Client: A tyrosine on a loop marks this site, next to a run of strands. The target is a DUF5018 domain-containing protein from Sphingobacteriaceae.

Target sequence: MKKIILLLLVCATLTYSCNKDAEIYPATNSSLAKISSFRLVTETGQNAAANVTIDAEKGTITVKANTGISLGRLFPSATVSEGAIVEPALGTYTDFSKPVVYTVIAGNRQDKKTWTVKVN

Starting 69-residue minibinder: QEVIVREFRGRRYVLWYEELTGQIVIVRKDKDGDNIVLSFPEPREKFKNMSEEEIRRYLEIFYRNVLAN

Backbone model:
């Protein structure tokens, strides 16, 4: 009786404690480091891209900018594989007048993929 | 690792501090299960001590620059 009650209490606390408060984002078992969408906006919040082409095999993102867009201060954002993170940070106005390289670090924090962004 | 979960303009956001990169990371899931990601280089003490107003400012940046479409 006492051992069975103790086992049930332990099981209940373990299940209650393990998974309740948040999605687990800093680390997962995923090895995936994909960028599935990429977006650039201007300082006024307008979409800078007329077209975005993502080549996952080469790890390249080719952006055709709208006519008249200055490339020196664009705000990038991305959709990435679950659990993955991106370095350098995306929440920063960035000079895209030259190619910019991002490293996507998978949820397992071991697998990484480089992605080169070219804006024409 | 502790995460911050907030509802902002009808969407659920998760924020955490990523020690590996020294960034506050903010995500919202898209409908396919992938994450829309934005991140900000900051010291850990900034994340630890964020006020509700500072959290809202990051979520406003996310909303304005990522979710405008």
């Amino acid at each position: 009786m006492k051992k069975i009650i103790l086992l049930l209490l332990v099981c209940a606390t373990l299940t209650y404690s393990c998974n309740k408060d948040a999605e687990i984002y800093p680390a997962t078992n995923s090895s995936l480091a994909k960028i599935s969408s990429f977006r650039l906006v201007t300082e006024t919040g307008q979409n800078a891209a007329a077209n975005v082409t993502i080549d996952a095999e080469k790890g390249t993102i080719t952006v055709k900018a709208n006519t008249g867009i200055s490339l020196g201060r664009l705000f990038p954002s991305a959709t990435v594989s679950e659990g993955a993170i991106v370095e350098p940070a995306l929440g920063t106005y960035t000079d895209f007048s030259k190619p910019v390289v991002y490293t996507v670090i998978a949820g397992n924090r071991q697998d990484k993929k480089t992605w080169t962004v070219k804006v024409n | 690792q502790e995460v911050i979960v907030r509802e902002f303009r009808g969407r659920r956001y998760v924020l955490w501090y990523e020690e590996l990169t020294g960034q506050i990371v903010i995500v919202r899931k898209d409908k396919d299960g992938d994450n829309i990601v934005l991140s900000f280089p900051e010291p850990r003490e900034k994340f630890k001590n964020m006020s509700e107003e500072e959290i809202r400012r990051y979520l406003e940046i996310f909303y304005r620059n990522v979710l405008a479409n």

How do they fit together?

Consultant: All structures and outcomes here are computed predictions, with no assay behind them. Binder strand 4 pairs with the backbone of target A78, V80 and G91. Strands 2 and 3 cover that tyrosine, target Y25, along with I85, while helix 2 rests on target V41 and F75. Each design is compared with the incumbent, the best so far.

Client: Should I prioritize W16→Y/E18→V when choosing which binders to make?

Consultant: No, predicted binding falls sharply. On strand 2, Y16 still lies against target Y25 and P26 but leaves I85. V18 touches I85 yet cannot keep glutamate's salt bridge to target R109, and binder R12 loses its bridge to target E23. The lost charge pairs may explain the drop.

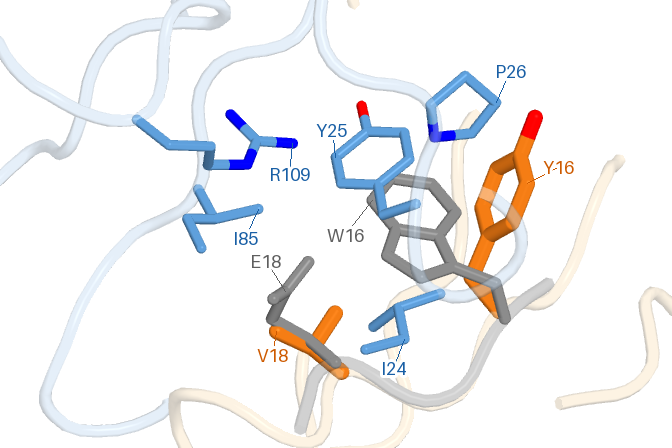
W16→Y/E18→V near target Y25, I85 and R109, with old side chains gray, new ones orange and target residues blue. Each close-up shows one of several predicted models, with close polar atoms joined by dashes; the description keeps to bonds found in a majority of the models.

Client: If we introduce E18→L/D34→N/I36→M, should we expect improvement?

Consultant: No, expect a steep decline, with no reliable pose to inspect. In the incumbent, D34 on strand 4 hydrogen-bonds to target S36, and I36 only grazes the target. Leucine at 18 cannot pair with target R109, which makes it a suspect again.

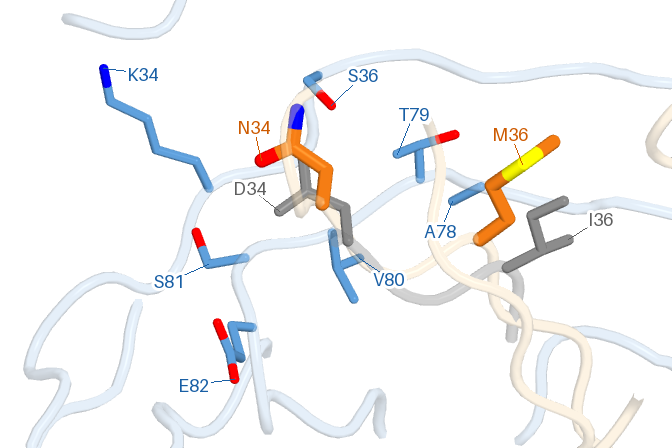
D34→N and I36→M near target S36, T79 and V80.

Client: With Y17→F/L38→F/F40→Y/N65→F, is binding tightened or loosened?

Consultant: Loosened, by the look of the prediction. Position 17 makes no lasting contact. On strand 4, F38 keeps target F75 but gives up leucine's contacts with S77 and L90, and Y40 only skims target G91. On helix 2, F65 adds target G45 while I61 leaves F75. The larger rings may fit this patch poorly.

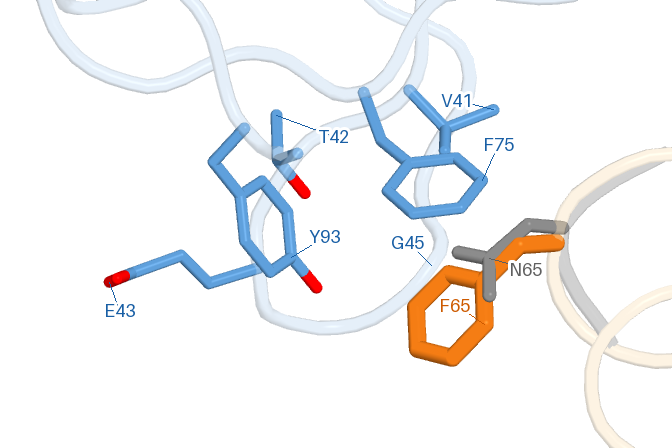
N65→F near target V41, G45 and F75.

Client: Would you expect Q23→D/V37→S/S39→R to help the binder engage?

Consultant: No, it should hinder engagement badly, and no dependable pose emerges. Q23 on strand 3 donates a hydrogen bond to the backbone of target V86, which aspartate cannot do. On strand 4, serine would weaken V37's nonpolar contact with target V80, and arginine could crowd the spot where S39 bonds to target L90.

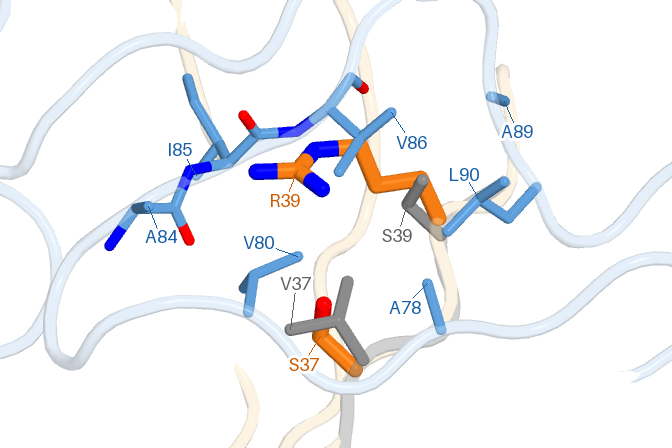
S39→R and V37→S, overlaid on the incumbent's pose, near target V80, V86 and L90.

Client: Does V14→I/Q23→G/F40→L strengthen binding?

Consultant: No, predicted binding gets much weaker. I14 on strand 2 meets target Y25 as valine does, but G23 abandons target V86 and A89, and L40 hardly reaches target G91. Both salt bridges from strand 2 also disappear, so removing side-chain bulk may unsettle the wider interface.

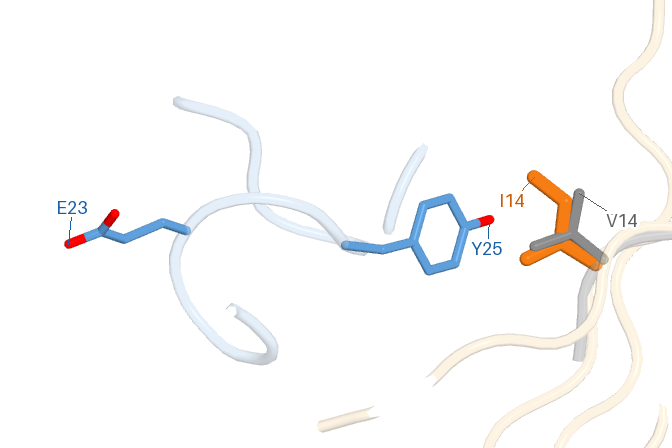
V14→I near target E23 and Y25.

Client: Should I prioritize W16→Y/V37→I?

Consultant: Yes, predicted binding rises, and this becomes the incumbent. Y16 stays on target Y25 and P26, and now hydrogen-bonds to target R109, with binder E18 still in place. I37 keeps the backbone pairing with target A78 and extends its packing from V80 to L90, plausibly filling that nonpolar space better. Either substitution could be responsible, and the gain comes despite binder R12 losing its salt bridge.

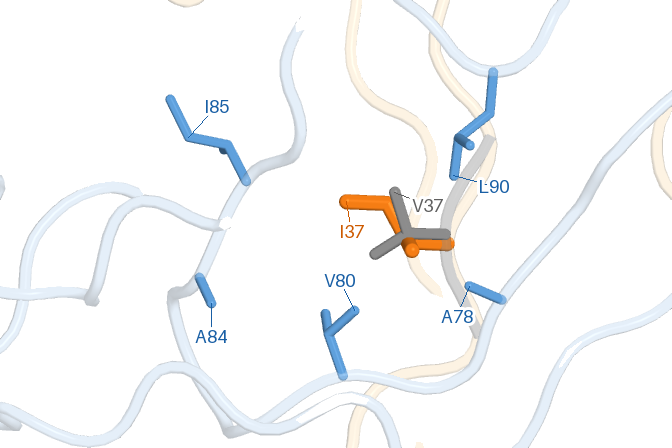
V37→I near target A78, V80 and L90.

Client: Should we expect E18→H/L20→Y/I36→M/I37→G to improve it?

Consultant: No, expect a large decline and no trustworthy pose. Histidine removes the negative charge facing target R109, and tyrosine enlarges a loop residue lying against target I105 and R109. Position 36 has little contact to lose, but glycine at 37 strips away the side chain covering target V80 and L90 and probably destabilizes the strand.

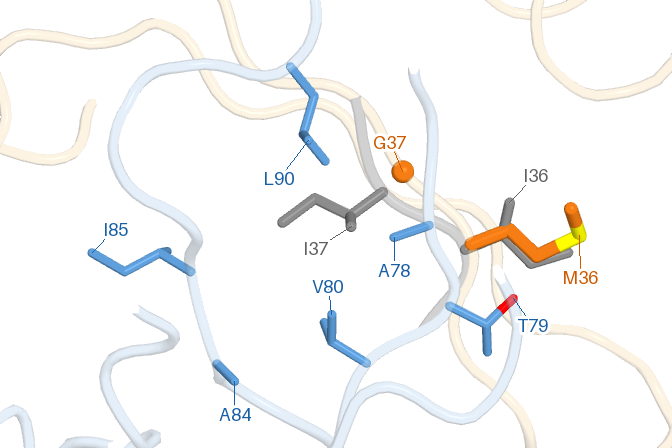
I37→G and I36→M, overlaid on the incumbent's pose, near target A78, V80 and L90.

Client: Does Y16→T/K29→Y/L38→M tighten or loosen binding?

Consultant: It loosens it considerably in the prediction. T16 scarcely reaches target Y25 and loses the bond to R109. On strand 3, Y29 trades lysine's salt bridge with target E82 for a hydrogen bond to the backbone of target E23. M38, like phenylalanine earlier, misses target S77 and L90, suggesting that leucine's branched shape fits better.

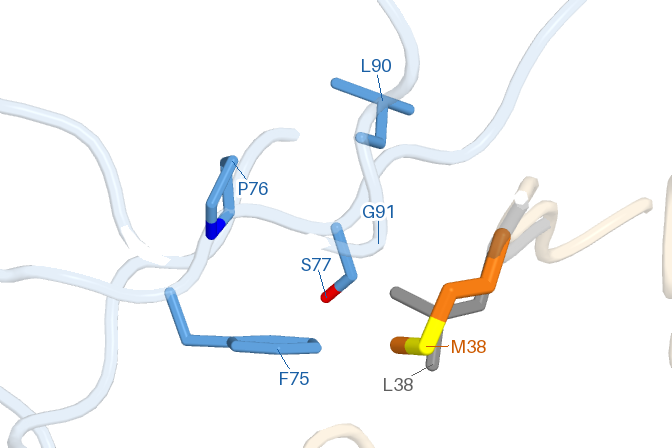
L38→M near target F75, S77 and L90.

Client: Would E18→V/T21→I/F40→L/N65→D help engagement?

Consultant: No, it should hinder it greatly. The loop residue I21 adds target I85, and L40 keeps target G91. However, V18 forfeits the salt bridge to target R109, and binder Y16 and L20 lose that arginine too. D65 retains target F75 but drops V41 and R39. Losing the whole cluster around R109 is a likely cost.

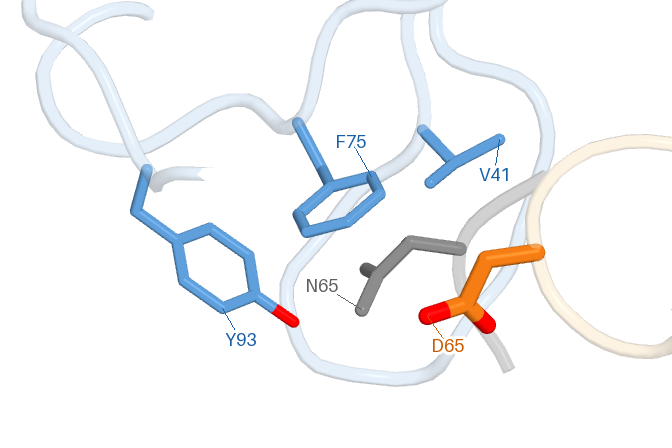
N65→D near target V41 and F75.

Client: Does T21→I/K46→V strengthen binding?

Consultant: No, predicted binding stays about the same, so the incumbent stands. Isoleucine adds target I85 to threonine's contact with E87, while binder Q23 loses its bond to target V86, perhaps offsetting the gain. Position 46, on helix 1, stays clear of the target.

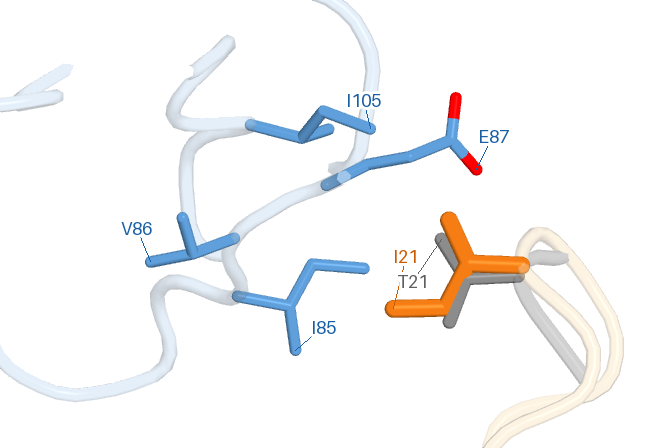
T21→I near target I85 and E87.

Client: Is T21→I/D34→N/N35→P worth prioritizing?

Consultant: Yes, predicted binding improves, making this the incumbent. I21 again spans target I85 and E87. N34 keeps only target T79, and P35 gives up target Y25 but preserves the backbone bond to V80, which proline can accept through its carbonyl. Binder L67 gains target V41 and N47, although several contacts vanish elsewhere. Since I21 brought no gain with K46→V, the strand 4 pair may matter more, perhaps by stiffening the strand or removing a negative charge near target E82.

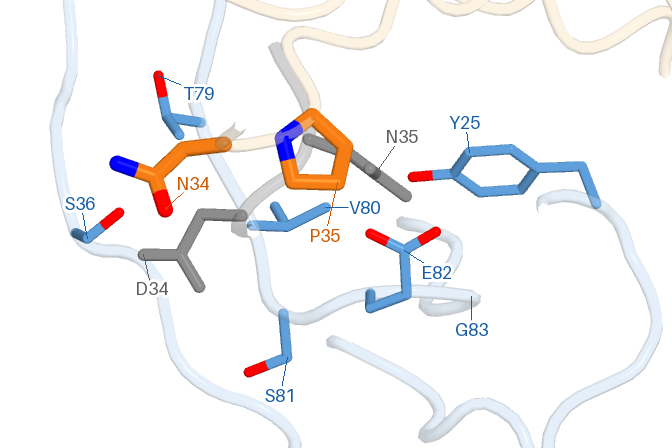
N35→P and D34→N near target T79, V80 and E82.

Client: If we introduce E2→K/R11→Y/R28→H/P41→A, should we expect improvement?

Consultant: Yes, improvement is expected, and all four carry forward. Positions 2, 11 and 28 have no steady hold on the target, and A41 on strand 4 touches target A89 less than proline does. Elsewhere, binder V14 regains target Y25, Q23 regains V86 and S39 bonds to L90, while a few packing contacts go. The effect seems indirect, and the substituted residues' own contacts do not explain it.

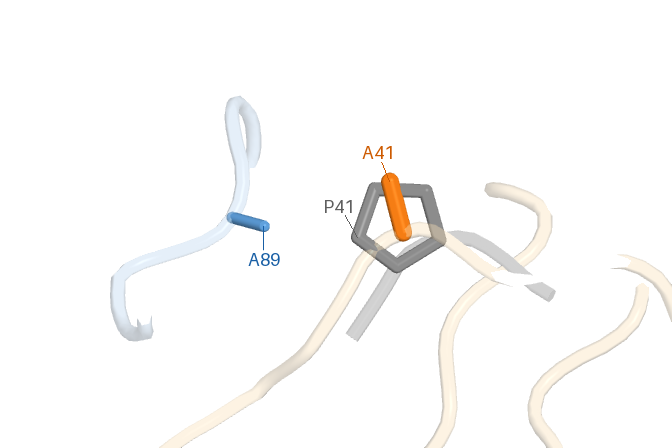
P41→A near target A89.

Client: With Y16→W/I21→V, is binding tightened or loosened?

Consultant: Seemingly neither, on the prediction, so the incumbent stays. W16 rests on target P26 instead of Y25 and lacks the bond to R109, while V21 keeps isoleucine's contacts. That hydrogen bond therefore looks dispensable, at least with a large ring in its place.

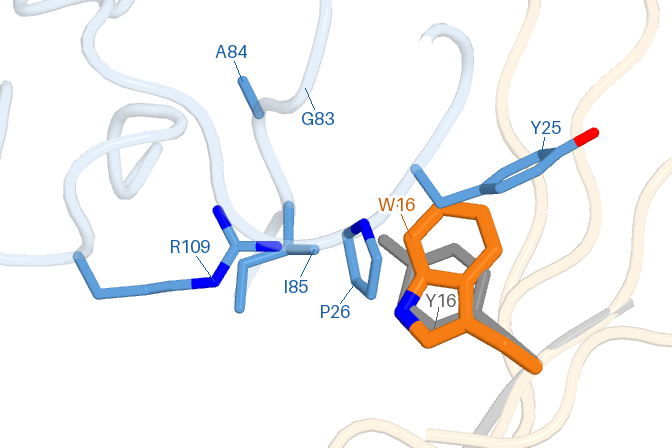
Y16→W near target Y25, P26 and R109.

Client: Would you expect Y16→F/N65→L to help?

Consultant: No, it should hinder engagement. F16 covers target Y25, P26 and I85 without bonding to R109. L65 keeps target V41 and F75, but the hydrogen bond involving the backbone between position 65 and target R39 disappears. Given that tryptophan is tolerated at 16, the helix substitution is the likelier cause, though it is not isolated.

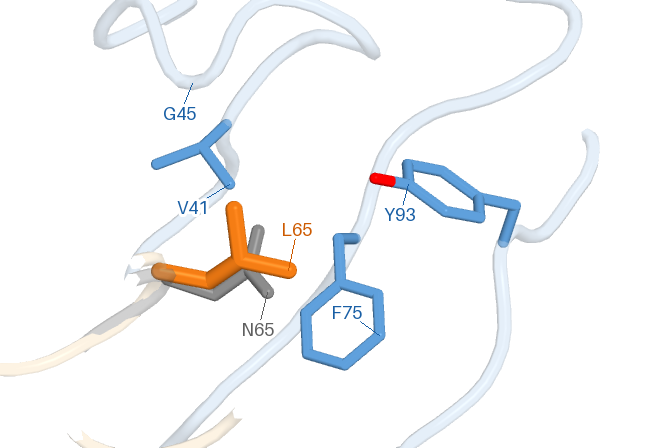
N65→L near target V41 and F75.

Client: Does V14→T/E18→D/Q23→M/K29→N strengthen binding?

Consultant: No, computed binding is far weaker. The shorter D18 still forms a salt bridge with target R109 but no longer packs against it. T14 nearly leaves target Y25, M23 cannot bond to target V86, and N29 loses target E82. Keeping the charge at 18 is evidently not enough amid these losses.

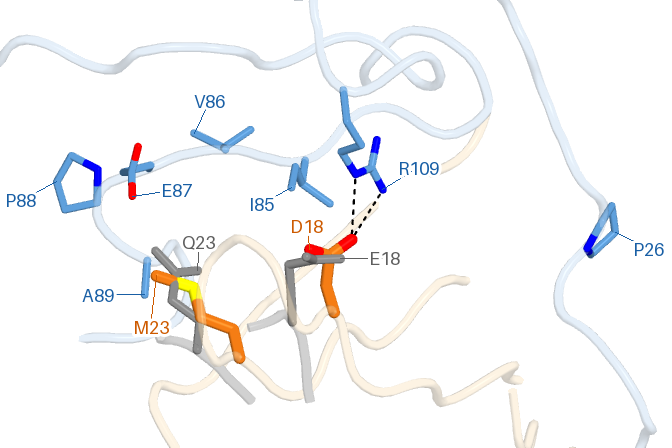
Q23→M and E18→D near target V86, A89 and R109.

Client: Should I prioritize V5→W/K29→I/V66→E?

Consultant: No, predicted binding drops steeply. Position 5 on strand 1 stays off the interface, and I29 loses the salt bridge to target E82. On helix 2, E66 adds a hydrogen bond to target S77, but binder I37 and S39 lose contacts with target L90. The missing charge pair and disturbed strand may outweigh the new bond.

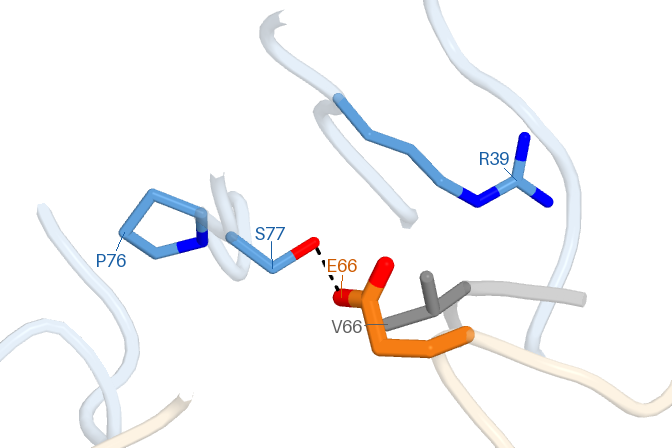
V66→E near target R39 and S77.

Client: Should we expect S39→H/A41→V/V66→L to improve the binder?

Consultant: No, expect a major decline. V41 and L66 in the binder keep much the same contacts. H39, however, loses serine's bonds to target L90 and G91 and bonds to the backbone of V86, which binder Q23 releases. Along with the arginine design, this suggests that a large side chain at 39 disrupts strand pairing.

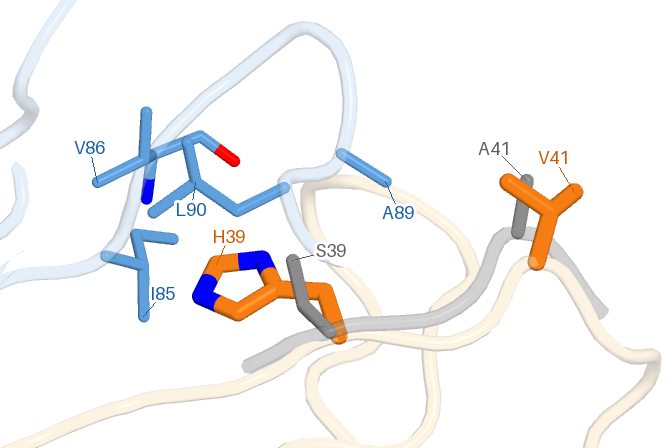
S39→H and A41→V near target V86, A89 and L90.

Client: Does Q1→E/N34→E/P35→S/N65→L tighten or loosen binding?

Consultant: It loosens it, by the look of the model. E1 loses a faint contact with target P26, and E34 gains a hydrogen bond to target S36. S35 keeps the backbone bond to target V80 but leaves E82, and L65 again loses target R39. The added acid near E82 could contribute, as could the leucine.

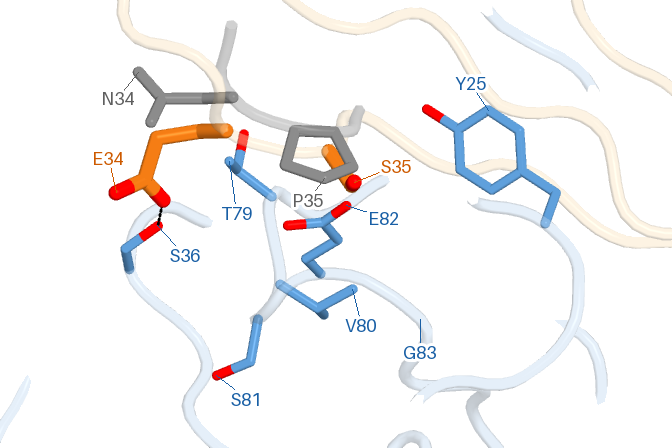
P35→S and N34→E near target S36, V80 and E82.

Client: Which design is best overall?

Consultant: The one carrying E2→K/R11→Y/W16→Y/T21→I/R28→H/D34→N/N35→P/V37→I/P41→A. It is predicted to bind far better than the start, with a confidently modelled interface.

Its sequence is: QKVIVREFRGYRYVLYYEELIGQIVIVHKDKDGNPIILSFAEPREKFKNMSEEEIRRYLEIFYRNVLAN

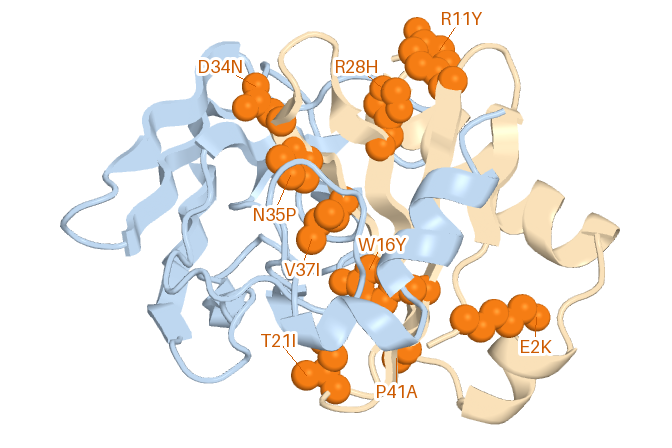
The final complex, with the target pale blue, the binder pale orange and side chains that differ from the start as orange spheres.

Client: What does this target want from a binder?

Consultant: The predictions favor an intact strand 4 paired with target A78, V80, L90 and G91. That means proline at binder position 35, a branched nonpolar residue at 37, leucine at 38, a small serine at 39 and phenylalanine at 40. Around it, they favor binder E18 against target R109, K29 against E82, Q23 near the backbone of V86, and N65 beside R39, V41 and F75. Position 16 suits tyrosine or tryptophan, and 21 suits isoleucine or valine.

They disfavor removing either salt bridge, enlarging position 39, shrinking 16 or 37, and trading the amides at 23 and 65 for nonpolar or acidic side chains. Because the substitutions come in groups, each of these preferences remains an inference.